# Minibinder changes against an archaeal DUF3368 domain protein

The binder covered a mostly helical surface of the target, a DUF3368 domain-containing protein from Archaea, where hydrophobic side chains lay among charged ones. All structures and binding outcomes here were computed rather than measured.

Target sequence: MVNKVCADTGPILHLQEINKVKLLKIFKKIFISKYVKEELSKYKIEKLPKNFELEKINKNQVALITTKYNLDIGESSIIWLCKSLNIPLILTDDLDAREIAKHLDLKPIGTIGIIVRCFREKIINQKESIKILKEIYDESSLFVTSELINYAVSEIKKFSR

Starting binder, 73 residues in three helices: MFTEEELEKFVKKVEKLLDKPFEKISIEELDEYYKELKKFHNYFKKIGDKKNAKRALLLMLKILIDLDILYEV

This is the structural model for those sequences.
Amino acid sequence: MVNKVCADTGPILHLQEINKVKLLKIFKKIFISKYVKEELSKYKIEKLPKNFELEKINKNQVALITTKYNLDIGESSIIWLCKSLNIPLILTDDLDAREIAKHLDLKPIGTIGIIVRCFREKIINQKESIKILKEIYDESSLFVTSELINYAVSEIKKFSR
Amino acid sequence: MFTEEELEKFVKKVEKLLDKPFEKISIEELDEYYKELKKFHNYFKKIGDKKNAKRALLLMLKILIDLDILYEV
């Protein structure tokens, strides 16, 4: 079983905003690009868990993805890393990036999905999961409605049955 | 071109899928319903119908949560 992922800025930022970036230790290894690292620095996120690795990118090939799919350079670089390293799992919240990733046979997972996976893998219990989901809504910059958070809570409760 | 009645009928179809146990939810159906909901969302957004655009978007986002749950790696 391979627990390697490539991560965009969004999920890292949103988990950091609620002091839960350590949940990303659910993945054995997390690859980021220099573009994601530069974005994280803009948010003053300089320290990351030791399962993160900065991986080299091909600027020209990333730029082709940017142009072809009209994505920003950070998102394009993470899609490129997934394809280059043959890693199917990509962490991103951006809907356009998720759609392009799916088109390219990648499996996108967002911030809410990471939290639900942590619950499924028993890293956090149901009560903790619901609290963390509320913190995402209340304290992070993730654009999400209360209705969507309530849906995520209901999906967590399905596992208790 | 879509009507509100067509959206309502499709919303019920999506909700029926999302109510199933996880073992019975097809990733292929989720992907198909997401694509159709995006057509509804784009149309209602284009004509300025914010209420129905938000309805379609909410279901798209619910589908993404279930996809995030169901992906195995």
């Amino acid at each position: 079983m391979v627990n390697k992922v490539c991560a965009d800025t969004g999920p890292i930022l949103h988990l950091q905003e609620i002091n839960k970036v350590k949940l990303l230790k659910i993945f054995k290894k997390i690859f980021i690009s220099k573009y994601v690292k530069e974005e994280l620095s803009k948010y003053k996120i300089e320290k990351l868990p030791k399962n993160f690795e900065l991986e080299k990118i091909n600027k020209n090939q990333v730029a082709l993805i940017t142009t072809k799919y009209n994505l920003d350079i950070g998102e394009s670089s993470i899609i490129w890393l997934c394809k280059s390293l043959n890693i199917p799992l990509i962490l991103t919240d951006d809907l356009d990036a998720r759609e392009i990733a799916k088109h390219l046979d990648l499996k996108p997972i967002g911030t809410i999905g990471i939290i639900v996976r942590c619950f499924r893998e028993k890293i956090i219990n149901q009560k903790e999961s619901i609290k963390i989901l509320k913190e995402i809504y209340d304290e992070s910059s993730l654009f999400v409605t209360s209705e969507l958070i309530n849906y995520a809570v209901s999906e967590i409760k399905k596992f208790s049955r | 071109m879509f009507t509100e009645e067509e959206l309502e009928k499709f919303v019920k179809k999506v909700e029926k899928l999302l109510d199933k146990p996880f073992e019975k939810i097809s990733i292929e159906e989720l992907d198909e319903y997401y694509k159709e909901l995006k057509k509804f969302h784009n149309y209602f957004k284009k004509i300025g119908d914010k209420k129905n655009a938000k309805r379609a978007l909410l279901l798209m986002l619910k589908i993404l949560i279930d996809l995030d749950i169901l992906y195995e790696v």

Each candidate was made from the baseline, meaning the best design up to that point, and compared with it. All changes were in the binder.

## 1. F22R and I69R

Together, F22R and I69R produced much weaker predicted binding. Loop residue F22 had packed against target E155, K158 and F159, whereas R22 kept only F159 and sat near positively charged target R120. In helix 3, R69 traded packing on target V116, E155 and F159 for a salt bridge to E155. The backbone hydrogen bonds from binder L18 and K20 to target K158 also disappeared. Two new charges probably suited this partly hydrophobic patch poorly.

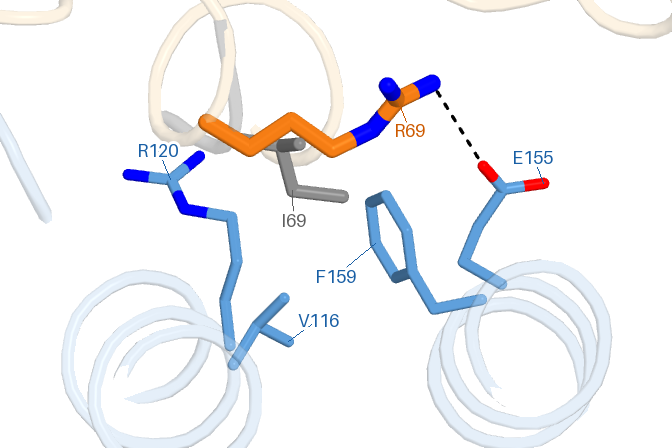
I69R near target V116, R120, E155 and F159, with the old side chain gray, the new one orange and target residues blue. In every panel, a dashed line is a polar contact in that particular model; the description keeps to bonds found in a majority of the models.

## 2. L61I

L61I was predicted to make the binder less potent than the baseline. In helix 3, L61 had touched target L95 and L148. Isoleucine reached only L148, and binder I65 lost its own contact with that residue. Branching closer to the backbone may have spoiled the fit.

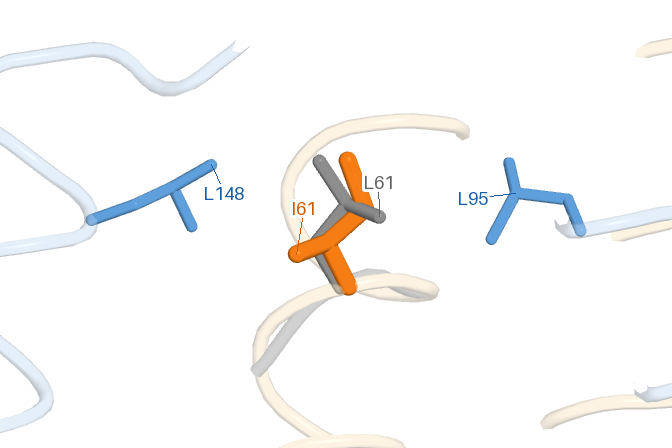
L61I beside target L95 and L148.

## 3. L18W and L61K

The computed verdict on L18W with L61K was reduced binding. In helix 1, W18 gained packing and a hydrogen bond with target Y151, but binder positions 18 and 20 lost their backbone bonds to target K158. K61, like isoleucine before it, kept target L148 and lost L95. Either change could have been responsible.

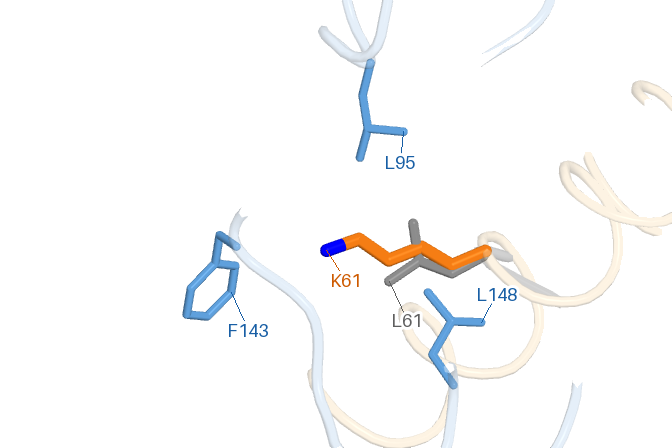
L61K with target L95, F143 and L148.

## 4. L18V and K62R

In terms of predicted binding, L18V with K62R was a large step backward. V18 kept the backbone hydrogen bond to target K158, and R62, in helix 3, packed on target Y151 as lysine had. The contacts did not explain the drop.

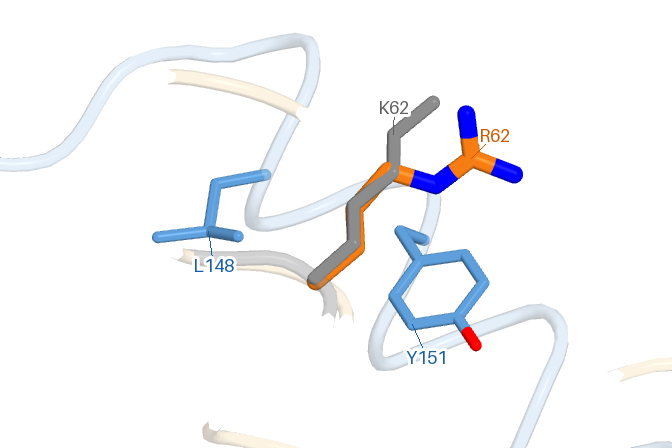
K62R next to target L148 and Y151.

## 5. I65Q and D66Y

I65Q with D66Y probably made a much worse binder, according to the modelling. In helix 3, I65 had nestled among target I112, L148, Y151 and A152. Glutamine kept only L148 and hydrogen-bonded to the backbone of target F143. Y66 packed on target L148 and Y151 but lacked aspartate's hydrogen bond to Y151. The binder shifted position and lost its backbone bonds to target K158, perhaps partly because a polar amide suited the hydrophobic pocket badly.

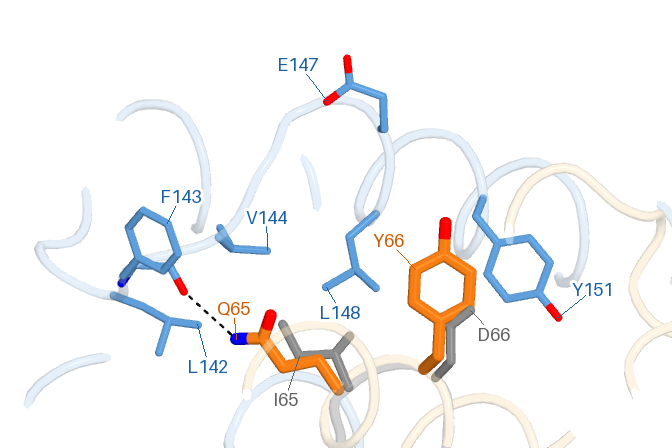
I65Q and D66Y near target F143, L148 and Y151, with the old binder laid onto the new pose.

## 6. F22L and K62D

F22L and K62D together yielded far weaker modelled binding. The smaller L22 touched target E155 but no longer K158 or F159. D62 still packed on target Y151, while nearby binder L58 lost target E147 and L148. Thinner packing at both sites may have contributed.

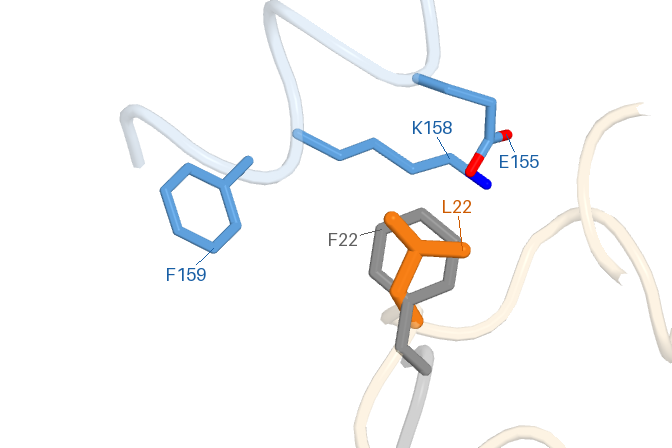
F22L facing target E155, K158 and F159.

## 7. M1G

M1G was expected to leave the binder about as potent as the baseline. Neither residue at the N-terminus touched the target steadily. Binder I65 lost its contact with target A152, apparently at little cost. The change was not kept.

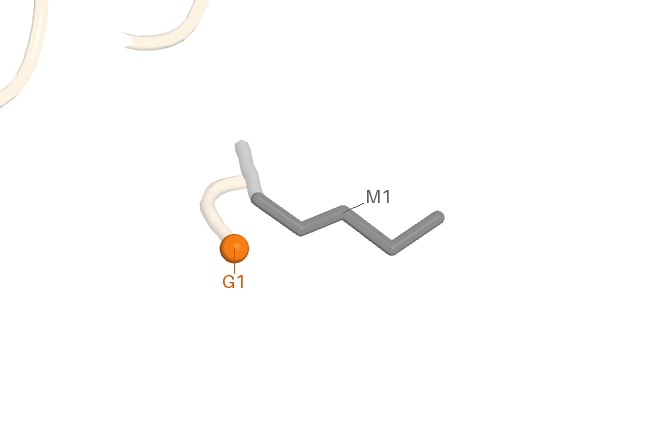
M1G, with no target residue close enough to be drawn.

## 8. D66R and Y71Q

For D66R with Y71Q, the predicted verdict was reduced binding. R66 turned a like-charge pairing with target E155 into a salt bridge, but it gave up target Y151 and approached positively charged K158. In the C-terminal loop, Y71 had hydrogen-bonded to target K102 and R117 and packed on K107, whereas glutamine only grazed the surface. The new salt bridge seemed too little compensation.

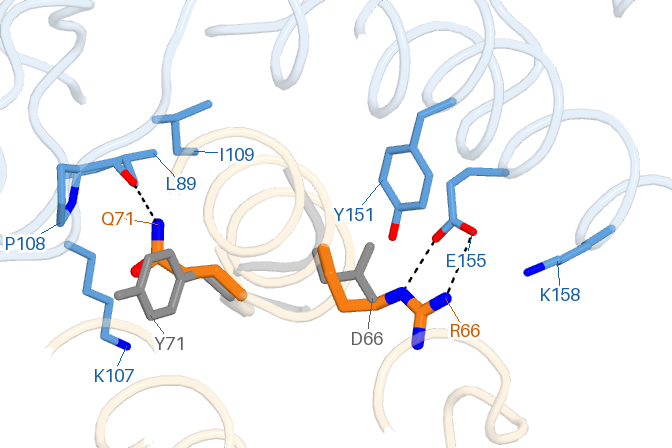
Y71Q and D66R with target K107, P108, Y151, E155 and K158.

## 9. D31Q and I65G

D31Q with I65G was a major setback for computed binding. No reliable bound arrangement emerged, so new contacts could not be read. Glutamine removed the helix 2 charge that had paired with target K102, and glycine removed the side chain that had filled the hydrophobic pocket. Their effects could not be separated.

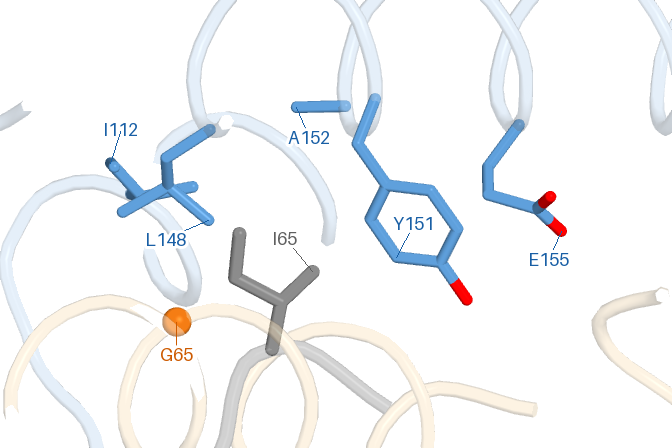
I65G at target I112, L148, Y151 and A152.

## 10. I65E

The prediction marked I65E as probably a far worse binder. Again the binder could not be placed with confidence, this time after a single change. Burying a carboxylate among target I112, L148 and Y151 would be costly, and nearby target E155 may have repelled it.

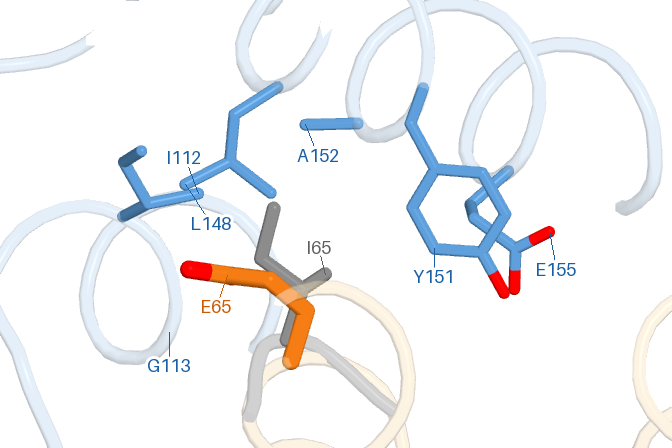
I65E among target I112, L148, Y151 and E155.

## 11. D66L

D66L produced weaker predicted binding. Leucine relieved the like-charge pairing with target E155, but it could not hydrogen-bond to target Y151 and hardly reached either residue. Binder E72 also lost its salt bridge to target R120. All three replacements for D66 had lost the Y151 bond, suggesting that it outweighed the repulsion.

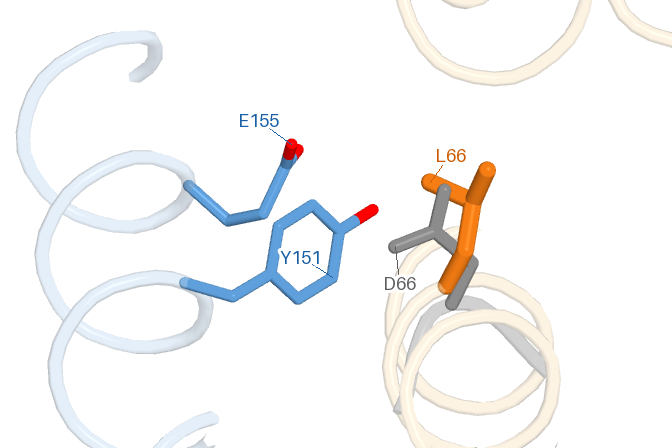
D66L beside target Y151 and E155.

## 12. I65P

I65P was expected to render the binder far less potent. The modelling gave no trustworthy placement on the target. Proline lacks isoleucine's reach and the backbone NH that a helix needs, so it may have both underfilled the pocket and distorted helix 3.

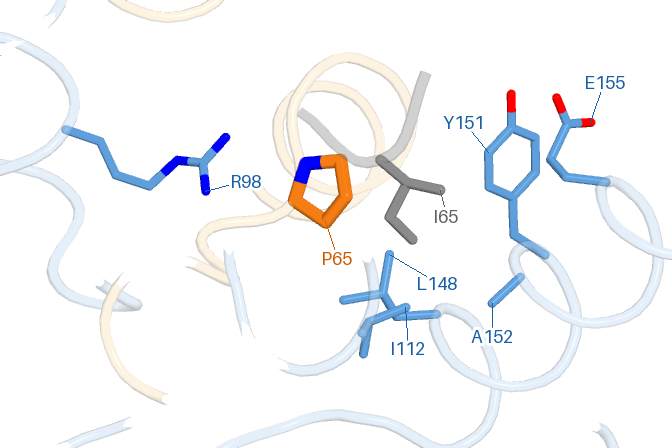
I65P near target I112, L148 and Y151, with the variant laid onto the earlier design's pose.

## 13. D31E

The modelled verdict on D31E was improved binding. Glutamate kept the salt bridge from helix 2 to target K102 and also packed against that lysine, probably thanks to its extra methylene. Elsewhere, binder V73 gained contact with target V2, and binder I65 lost target A152. This candidate became the baseline.

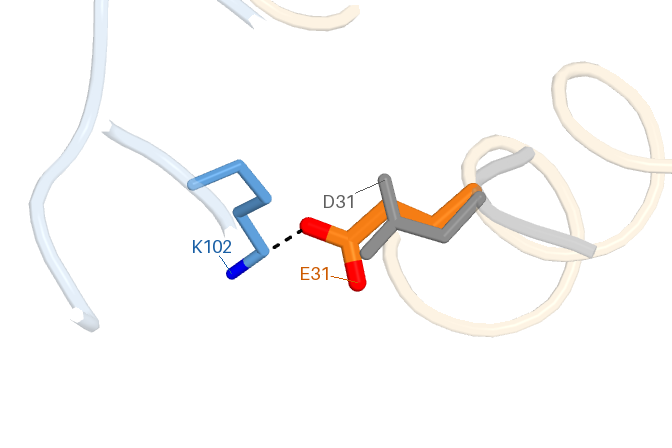
D31E next to target K102.

## 14. V11A

For predicted binding, V11A was a step back from the new baseline. Neither side chain at this helix 1 position made steady contact with the target, and binder I65 even regained target A152. The interface offered no explanation, though alanine may have loosened the binder's own packing.

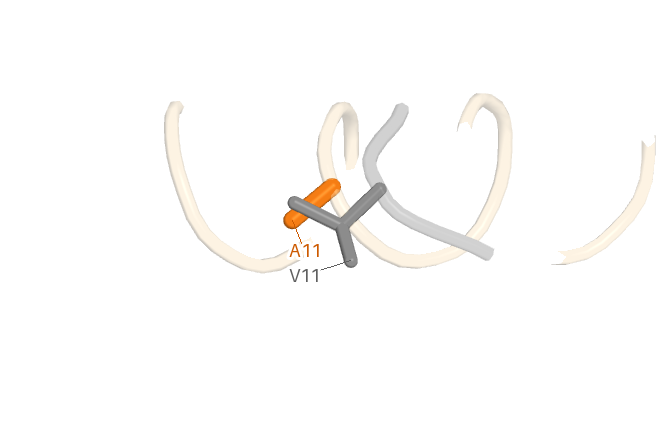
V11A, with no target residue within drawing range.

## 15. K20G

K20G was modelled as probably a much poorer binder. Glycine preserved the backbone hydrogen bond to target K158, and binder I69 gained packing on target F159, so the contacts did not account for the result. Glycine's flexibility may have unsettled the loop after helix 1.

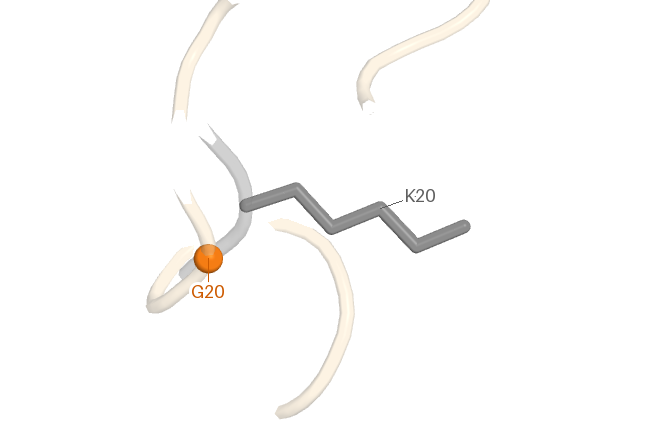
K20G, with no target residue near enough to appear.

## 16. I65M

I65M gave far weaker computed binding. Methionine kept target I112, L148 and Y151 and added A152, but binder L58 lost target L148 and binder Y71 lost target P108. Hydrophobicity alone was apparently insufficient. With the earlier variants, this suggested that the pocket favored isoleucine's compact, branched shape.

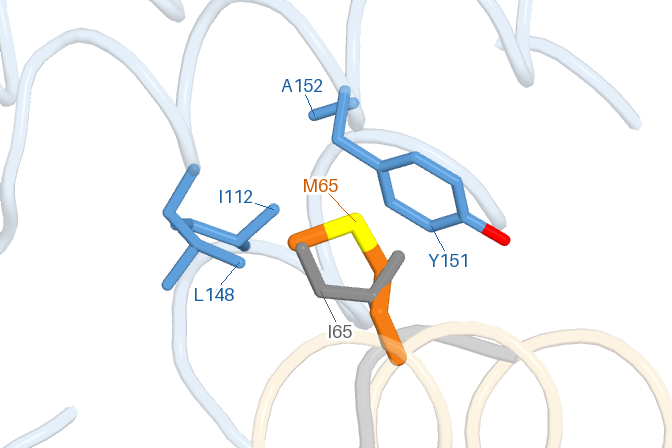
I65M among target I112, L148, Y151 and A152.

## 17. L64N and V73D

L64N with V73D was predicted to make the binder more potent. In helix 3, L64 had simply packed on target R98. Asparagine kept that contact and added hydrogen bonds to target R98 and K102, plausibly a better match for their charged ends. At the C-terminus, D73 rested on target L89 instead of V2, while binder L58 lost target L148. Neither change was tested alone, and both entered the baseline.

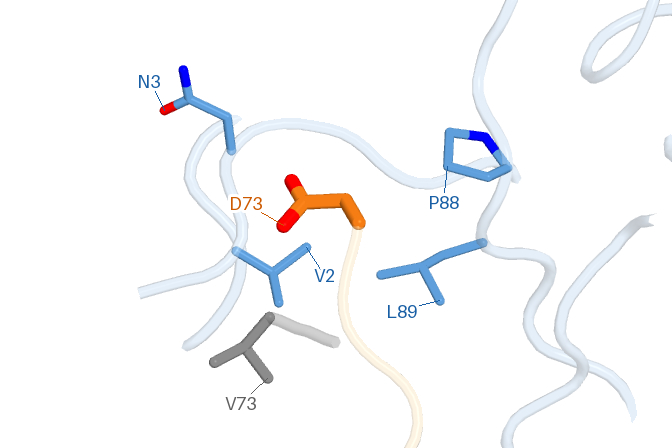
V73D near target V2, N3, P88 and L89, with the old binder laid onto the new pose.

## 18. I69R

The predicted verdict on I69R, now tried alone, was reduced binding. Arginine kept the packing on target V116 and the backbone bond to R120, touched F159, and replaced packing on E155 with a salt bridge. These contacts did not explain the decline, though a positive charge beside target R117 and R120 may have been unfavorable.

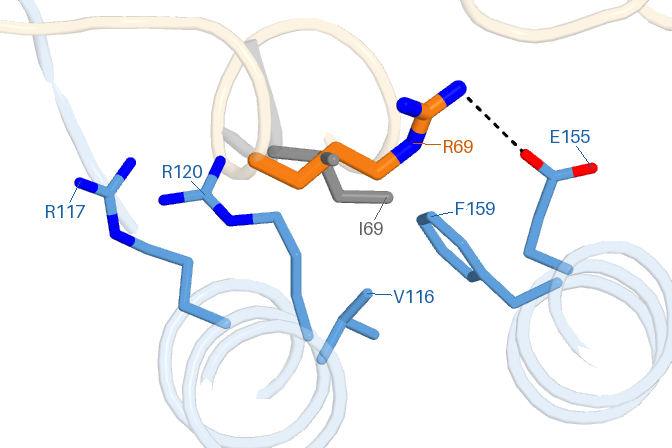
I69R with target V116, R117, R120, E155 and F159.

## 19. D68E and Y71R

In terms of modelled binding, D68E with Y71R was a step backward. In helix 3, D68 had formed a salt bridge with target R98 and a hydrogen bond to the backbone of target G110. The longer glutamate lost both and paired with target R117 instead. R71 gave up packing on target K107 and P108, and binder N64 lost target R98. The network around R98 probably mattered more than the new contacts.

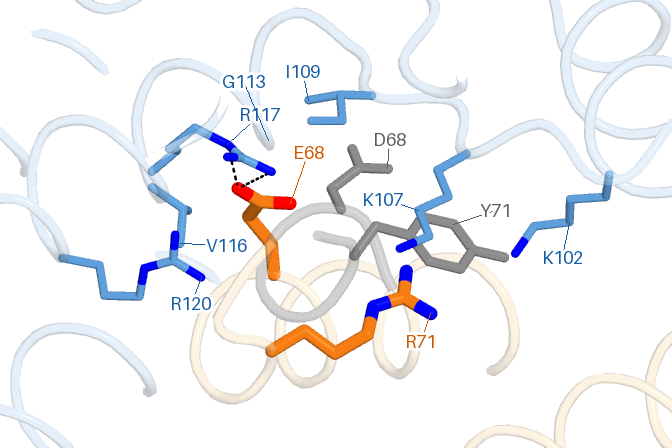
D68E and Y71R near target K107, G113, V116, R117 and R120.

## Final design

The best design was candidate 17, carrying D31E, L64N and V73D. It had a confidently modelled interface and was predicted to bind far better than the starting binder.

Final sequence: MFTEEELEKFVKKVEKLLDKPFEKISIEELEEYYKELKKFHNYFKKIGDKKNAKRALLLMLKINIDLDILYED

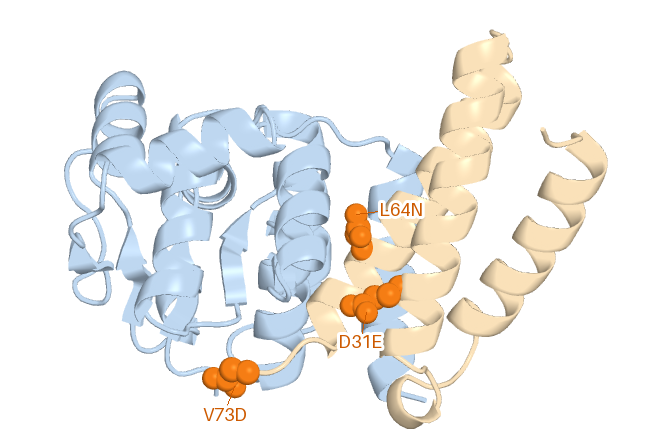
The whole final complex, with the target pale blue, the binder pale orange and side chains that differ from the start as orange spheres.

## What the predictions favored

Helix 3 carried most of the interface. The predictions favored isoleucine at binder position 65, against target I112, L148 and Y151, flanked by L61 on target L148 and I69 on target V116. Aromatic F22 and Y71 covered the patches around target F159 and K107, although both were replaced only alongside other changes.

Around this core, the favored designs had short polar side chains: D66 for target Y151, D68 for target R98 and G110, and N64, introduced together with D73, for target R98 and K102. Glutamate was preferred to aspartate at binder position 31, though its contact with target K102 was not evident in the final model.

The predictions argued against charge, proline or methionine at binder position 65, arginine at 69, and giving up the hydrogen bond from D66. They also disfavored trimming binder V11 or K20, even though neither side chain had a steady contact with the target.